Engineer: The target is a putative bacterial pterin-4-alpha-carbinolamine dehydratase: MARNVKSASGLSRRKCRPCRPGSRPLSDGRVREYLGKLNGWDREGGKISRRFRFKDYGQVAAFVNAVAWIAQAEDHHPDVEFGTRTCRVSYSTHAAGGLTENDFICAAKIDLIYGNPKT

The starting design is a 75-residue minibinder: SYADEFFKELEKLPKSKEDRDVVQELVKKVQEFKGSKDLAEVRETLLKIISKIKDQPIKILARALMILTLSELAQ

Predicted complex (target, then binder):
């Protein structure tokens, strides 16, 4: 049953669901709806990504570990690039050949780790 | 669960007694909330505890564990 997600908070509470063989990616319209619930995430081809900024490397390291914890628990893994004060997190769903709700669920969780003002 | 494993890791990380005590309070409260259906109460309570953490890296990790806890309870 398809349902509109009204807030990032509601989305962040969901658990990722396993992608079965033959899963289809979200339509462009659904992707736009989900992106509209998030701030700072951009679509790049079949991925969504966001760059996060920090005061120092200790915070970057903690953030990267927190992202890894979420990825392991959800069994849905992002690409992560980071430097001394920045981290870029990118999600896609290879099994579906594009974006799925899982990408947006995880993106919403990552925003809360960072301390999104809506938390 | 993974959340339980990560709480064990988090308890070892604070460098100050103050933050260690807050993290221990957080872990204890998460255990008390097992089976809770009032997710708004859980979120509010855990956020209040997390707000007492002074070390930002520890606070970031604590938020991750709160998110995992809420996801588990929402099942």
């Amino acid at each position: 049953m398809a349902r509109n997600v009204k807030s990032a908070s509601g989305l962040s509470r969901r658990k990722c669901r396993p992608c079965r063989p033959g899963s289809r990616p979200l339509s462009d319209g659904r992707v736009r709806e989900y992106l509209g619930k998030l701030n700072g995430w951009d679509r790049e081809g079949g991925k969504i990504s966001r760059r996060f900024r920090f005061k120092d490397y200790g915070q970057v390291a903690a953030f990267v570990n927190a992202v890894a914890w979420i990825a392991q628990a959800e069994d849905h893994h992002p690409d992560v690039e980071f430097g001394t004060r920045t981290c870029r997190v990118s999600y896609s769903t290879h099994a579906a050949g594009g974006l799925t709700e899982n990408d947006f669920i995880c993106a919403a969780k990552i925003d809360l780790i960072y301390g999104n003002p809506k938390t | 669960s993974y959340a339980d494993e990560f709480f064990k890791e988090l308890e070892k990380l604070p460098k100050s007694k103050e933050d260690r005590d807050v993290v221990q309070e957080l872990v204890k409260k998460v255990q008390e909330f097992k089976g809770s259906k009032d997710l708004a109460e859980v979120r509010e309570t855990l956020l209040k505890i997390i707000s007492k953490i002074k070390d930002q890296p520890i606070k970031i990790l604590a938020r991750a564990l709160m998110i995992l806890t809420l996801s588990e309870l929402a099942q």

How does it sit?

Analyst: Every structure and binding effect here, however plausible, is computed rather than measured. The binder's helix 4 does most of the work. Its Ile60 nestles among target Phe54, Gln59, Ala62 and Phe63, while its Ala64, Ile67 and Leu68 cover a largely nonpolar strip including target Ala66, Ile70, Leu112 and Ile113. Binder helix 1 adds Tyr2 and Phe6, the latter against target Trp69.

Engineer: That design is our first baseline. Is E9Q beneficial, detrimental or neutral?

Analyst: Detrimental, by prediction. On binder helix 1, both Glu9 and Gln9 only graze target Trp69. The substitution removes a negative charge, but the contacts don't explain the loss.

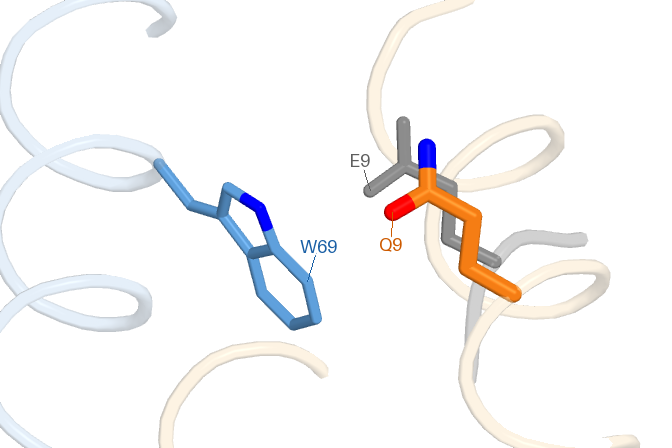
E9Q beside target Trp69, with the old side chain gray, the new one orange and target residues blue. Throughout, dashed lines are the polar contacts of just the one model drawn; a bond that most other predictions lack is treated as absent in the text.

Engineer: How would you rate I67E?

Analyst: Very harmful, most likely, with no reliable placement predicted for the binder. Its Ile67, on helix 4, rests against target Lys109, Leu112 and Ile113. Burying a carboxylate there probably costs more than pairing with the lysine could repay.

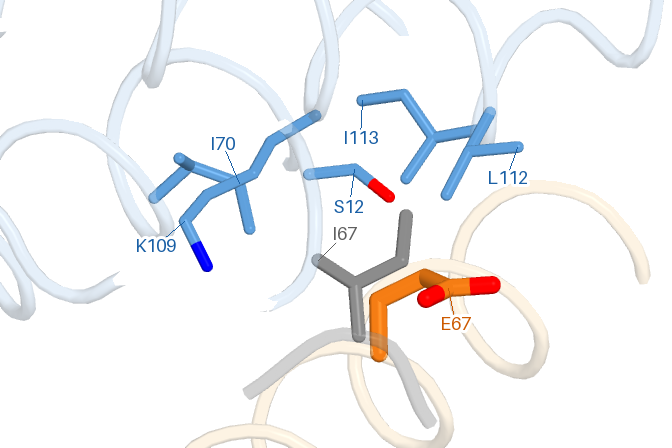
I67E with target Ser12, Ile70, Lys109, Leu112 and Ile113.

Engineer: Any binding benefit from Q56E?

Analyst: None, it's a large predicted liability. Binder Gln56, early in helix 4, leans on target Gln59. Glutamate is nearly the same shape, which points to charge as the trouble, though the complex is too uncertain to show why.

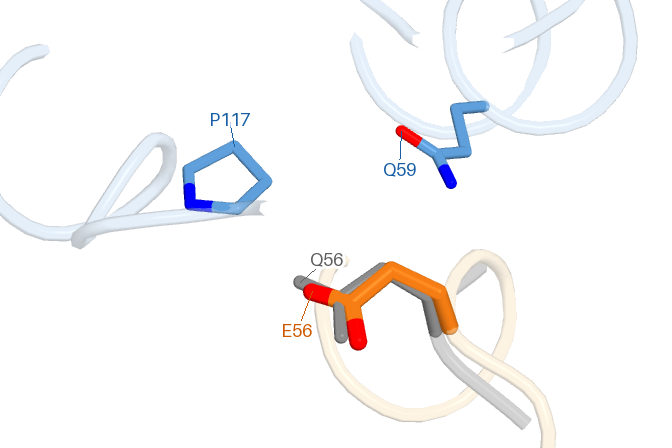
Q56E with target Gln59 and Pro117.

Engineer: How does F6P/L68Q/L70V affect the favorability of binding?

Analyst: It drops sharply in the prediction, and no dependable pose emerges. In the baseline, Phe6 meets target Trp69, Leu68 meets target Ile70 and Ala73, and Leu70 skims target Arg13. Proline may disrupt helix 1 and glutamine may suit the nonpolar patch poorly, but no single substitution can be blamed.

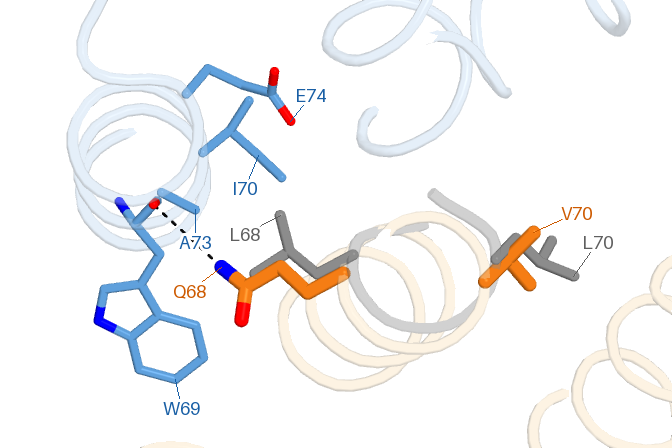
L68Q/L70V with target Trp69, Ile70, Ala73 and Glu74.

Engineer: What happens if we go with I67F?

Analyst: Predicted binding gets much weaker, and the binder's position becomes uncertain. Phenylalanine keeps the site hydrophobic, so its ring is presumably too bulky for the space isoleucine occupies beside target Lys109, Leu112 and Ile113.

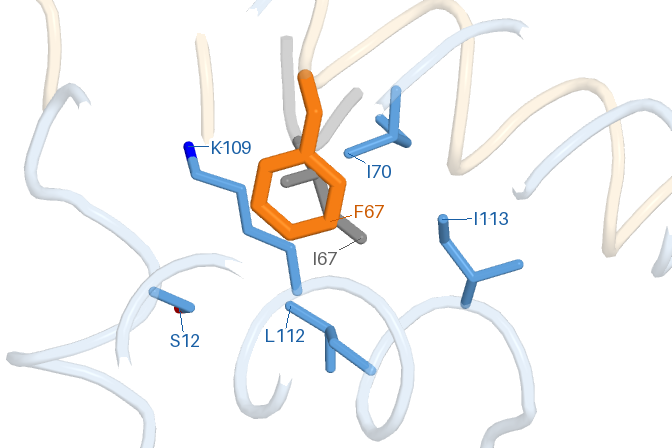
I67F with target Ser12, Ile70, Lys109, Leu112 and Ile113.

Engineer: Would binding suffer with I67Q?

Analyst: Yes, it's expected to suffer badly, again without a trustworthy pose. Glutamine is uncharged, but its amide needs hydrogen bonds that the side chains of target Leu112 and Ile113 cannot supply, a likely penalty. The starting design remains the baseline.

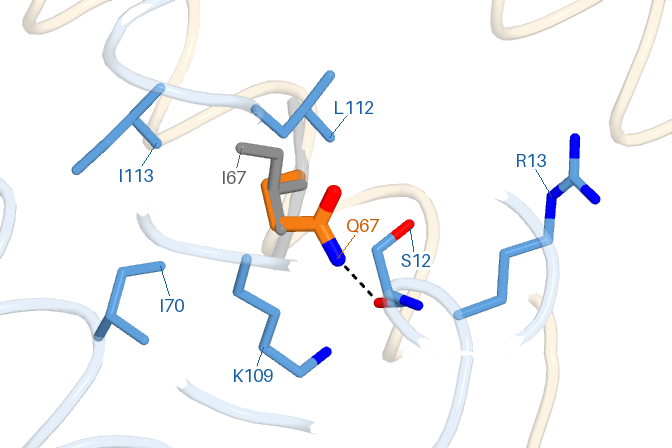
I67Q with target Ser12, Arg13, Ile70, Lys109, Leu112 and Ile113.

Engineer: Which label fits I67V: beneficial, detrimental or neutral?

Analyst: Beneficial, by a wide predicted margin, and it becomes the baseline. Binder Val67 keeps target Lys109, Leu112 and Ile113 and adds Ile70. Binder Tyr2 and Glu5 gain target Trp69, and binder Ser71 hydrogen-bonds to target Glu74. Meanwhile, binder Leu61 and Leu65 leave Trp69, and Leu61 also leaves target Ala66. A smaller side chain that stays nonpolar seems to let the binder settle differently.

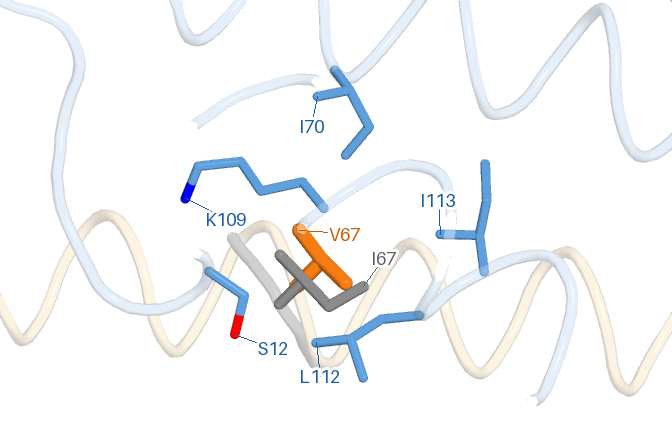
I67V with target Ser12, Ile70, Lys109, Leu112 and Ile113.

Engineer: Rate F7A on that baseline.

Analyst: Neutral, according to the prediction, so it isn't kept from this round. Neither Phe7 nor Ala7, on binder helix 1, makes lasting contact with the target, which fits the indifference.

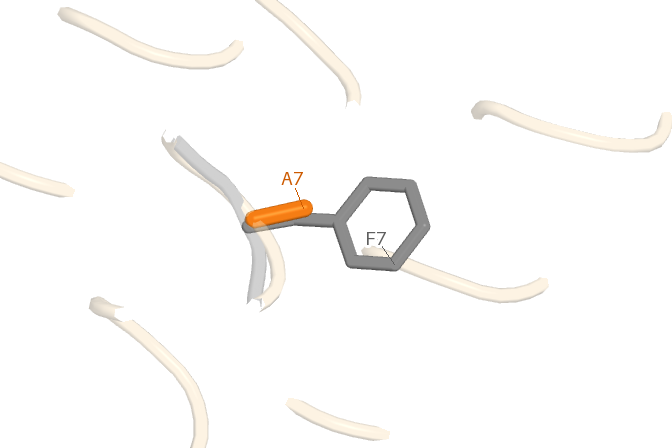
F7A, with no target residue close enough to draw.

Engineer: Is anything gained from L61S?

Analyst: Yes, a predicted benefit, and it's carried forward. On binder helix 4, Leu61 lies against target Ala62, whereas Ser61 hardly reaches it. Binder Leu68 gains target Trp69, so trimming the leucine may let the helix sit better farther along.

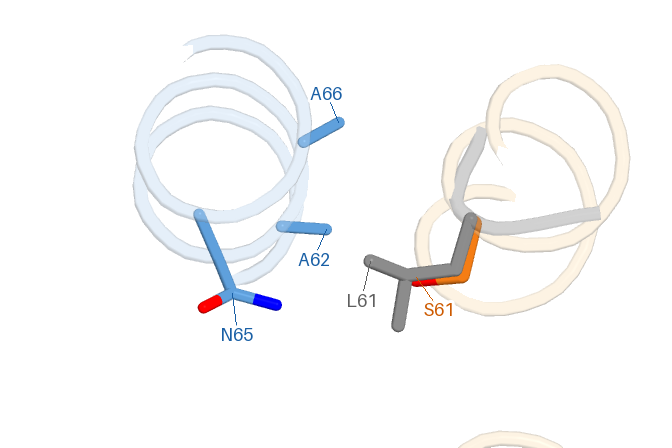
L61S with target Ala62, Asn65 and Ala66.

Engineer: What does Y2H/F7A/R43Q do to the favorability of binding?

Analyst: Computed favorability goes up, and all three join the baseline. Binder His2 keeps the tyrosine's contacts with target Gln72 and Ala73 but not Trp69, and binder position 7 still has no steady partner. On binder helix 3, Arg43 only brushes target Ser9 and Leu112, while Gln43 hydrogen-bonds to target Arg13. Binder Met66 gains target Leu112, and binder Ser71 loses its bond to target Lys109. Removing a positive charge near Arg13 could help, but only F7A has a round to itself, and it is neutral there.

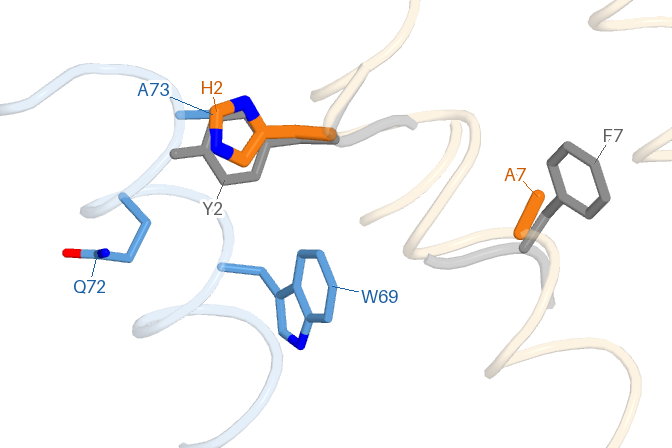
Y2H/F7A with target Trp69, Gln72 and Ala73.

Engineer: What happens to binding with Q75E?

Analyst: Nothing really; it's predicted to be roughly unchanged, so Gln75 stays. Either residue at the binder's tail rests on target Lys15, and glutamate adds a salt bridge. At a chain end, mobility and competition from water may cancel that gain.

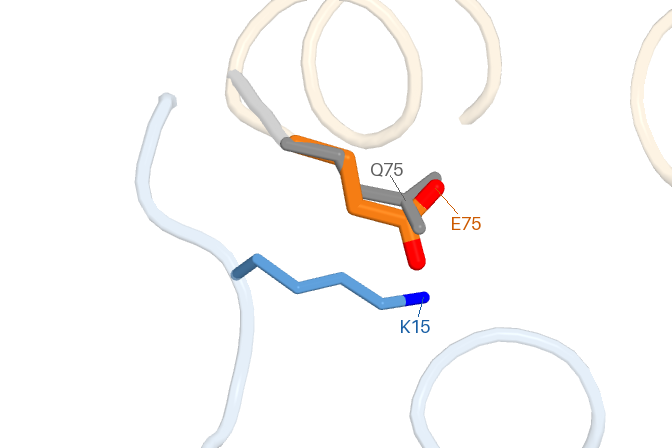
Q75E with target Lys15.

Engineer: If K59H were made, would binding suffer?

Analyst: No, it's expected to hold steady, and the baseline stands. Lys59, on binder helix 4, lies along target Thr119 and hydrogen-bonds to its backbone, while His59 has no persistent contact. Binder Arg63 trades a backbone bond to target Tyr114 for one to Leu112 and leaves target Gly115. Binder Gln43 also gains Leu112, so the changes may offset each other.

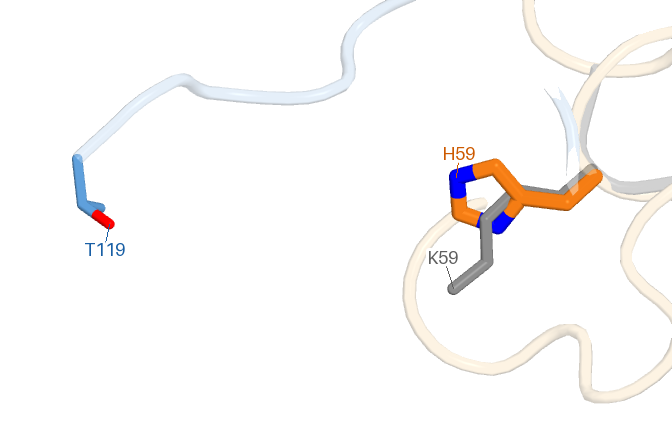
K59H with target Thr119.

Engineer: Choose a label for L68W: beneficial, detrimental or neutral.

Analyst: Strongly detrimental, as modelled. Leu68, on binder helix 4, sits against target Trp69 and Ile70. Tryptophan keeps Trp69 but exchanges Ile70 for target Ala73, which binder His2 loses. The large ring probably fits the leucine's space poorly and crowds its neighbor.

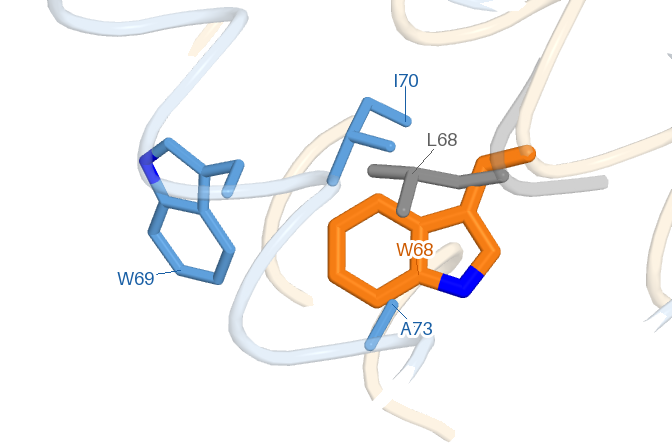
L68W with target Trp69, Ile70 and Ala73.

Engineer: How does A64I rate?

Analyst: Very harmful to predicted binding. Ala64, midway along binder helix 4, faces target Ala66, and isoleucine adds target Trp69. Binder His2 also gains Trp69, and binder Gln43 presses against target Arg13 and Leu112. However, binder Leu68 loses target Ile70, and binder Arg63 loses target Gly115. The added bulk may wedge the central helix out of place despite the new contacts.

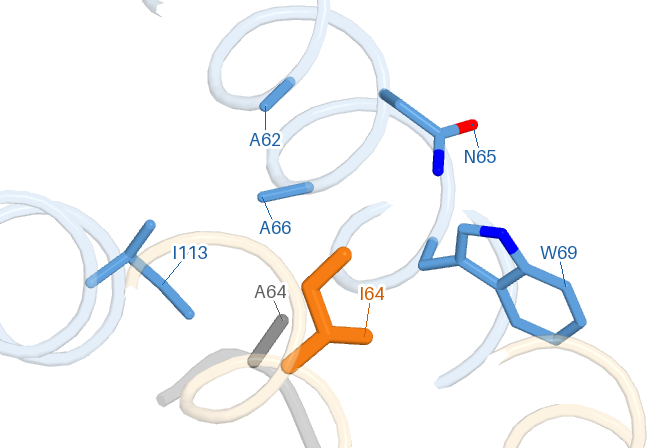
A64I with target Ala62, Asn65, Ala66, Trp69 and Ile113.

Engineer: Any benefit from A40K?

Analyst: No benefit and no harm are predicted, so it's left out. On binder helix 3, Ala40 and Lys40 both merely skirt target Arg13. The lysine can presumably keep its charge in solvent.

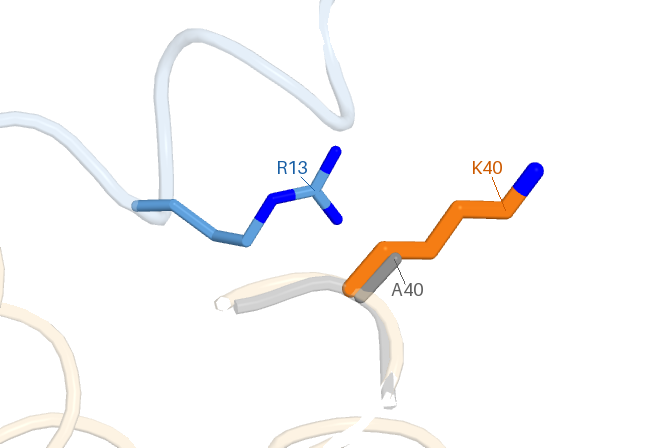
A40K with target Arg13.

Engineer: How is the favorability of binding affected by A74T?

Analyst: It's essentially unaffected in the prediction, and alanine stays. At the end of binder helix 4, Ala74 scarcely meets target Arg13 and Lys15, while Thr74 hydrogen-bonds to the Arg13 backbone. Binder Ser71 regains its bond to target Lys109, but binder Leu68 loses target Trp69, perhaps an even trade.

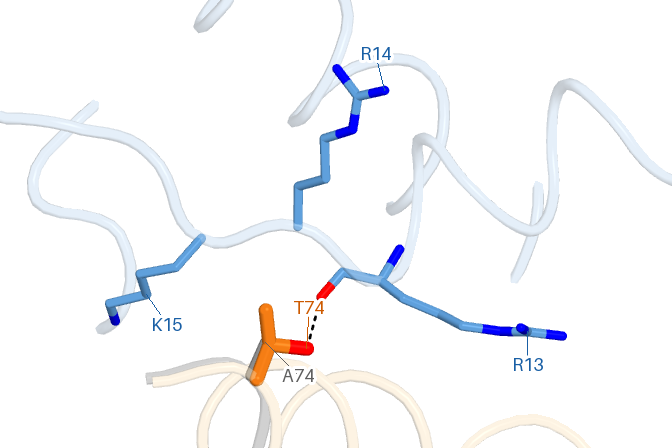
A74T with target Arg13, Arg14 and Lys15.

Engineer: What happens if we go with S71K?

Analyst: Modelled binding gets weaker. Ser71, on binder helix 4, hydrogen-bonds to target Glu74. Lysine forms a salt bridge there, lies against target Ala73 and Glu74, and bonds to the Ala73 backbone. Binder Arg63 also replaces Met66 against target Leu112. Ordering a long, charged chain near target Lys109 may cost more than those bonds return.

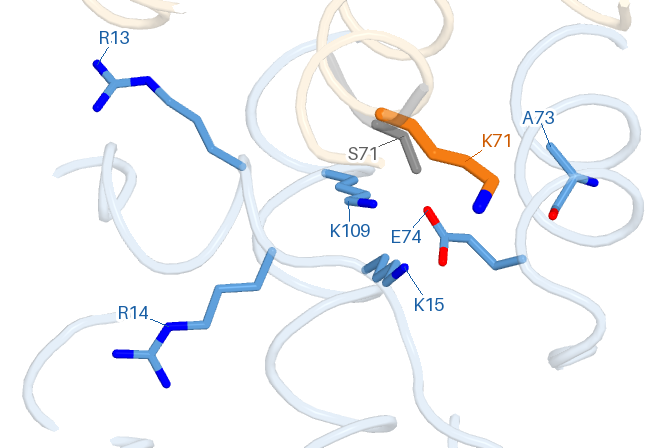
S71K with target Arg13, Arg14, Lys15, Ala73, Glu74 and Lys109.

Engineer: Which design is best overall?

Analyst: The one carrying Y2H/F7A/R43Q/L61S/I67V, which has a confidently modelled interface and is predicted to bind far better than the start: SHADEFAKELEKLPKSKEDRDVVQELVKKVQEFKGSKDLAEVQETLLKIISKIKDQPIKISARALMVLTLSELAQ

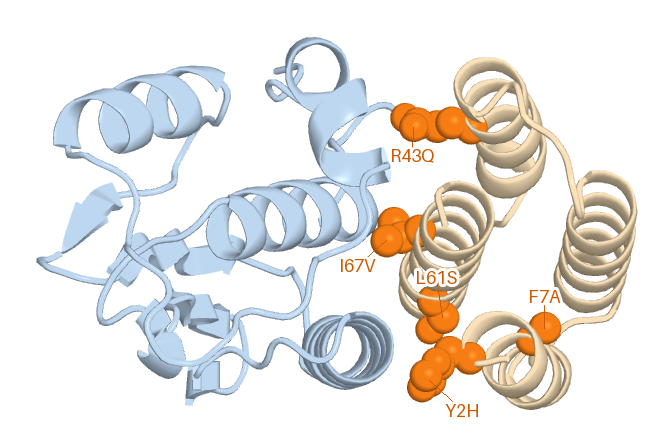
The final complex, with the target pale blue, the binder pale orange and side chains that differ from the start as orange spheres.

Engineer: So what does this target want from a binder?

Analyst: The predictions favor a close-fitting helix 4 with modestly sized nonpolar side chains. Binder position 67 is the clearest case: against target Ile70, Lys109, Leu112 and Ile113, valine far outdoes isoleucine, which far outdoes phenylalanine, glutamine and glutamate. They also favor a small Ala64 opposite target Ala66, Leu68 against target Trp69 and Ile70, and serine over leucine at binder position 61. Binder Ile60 supplies hydrophobic packing and binder Arg63 bonds to the target's backbone, though neither is varied here.

Around that core, the predictions favor neutral polar residues: Gln56 by target Gln59, and Ser71 by target Glu74. Binder His2 and Gln43 have support only as part of a combination, while binder Glu5 and Phe6 cover target Trp69. The substitutions at binder positions 7, 40, 59, 74 and 75 make little predicted difference alone, even when they add a hydrogen bond or salt bridge. On the binder, the predictions argue against extra bulk at 64, 67 or 68, polarity at 67, glutamate at 56, lysine at 71, and replacing Glu9 with glutamine.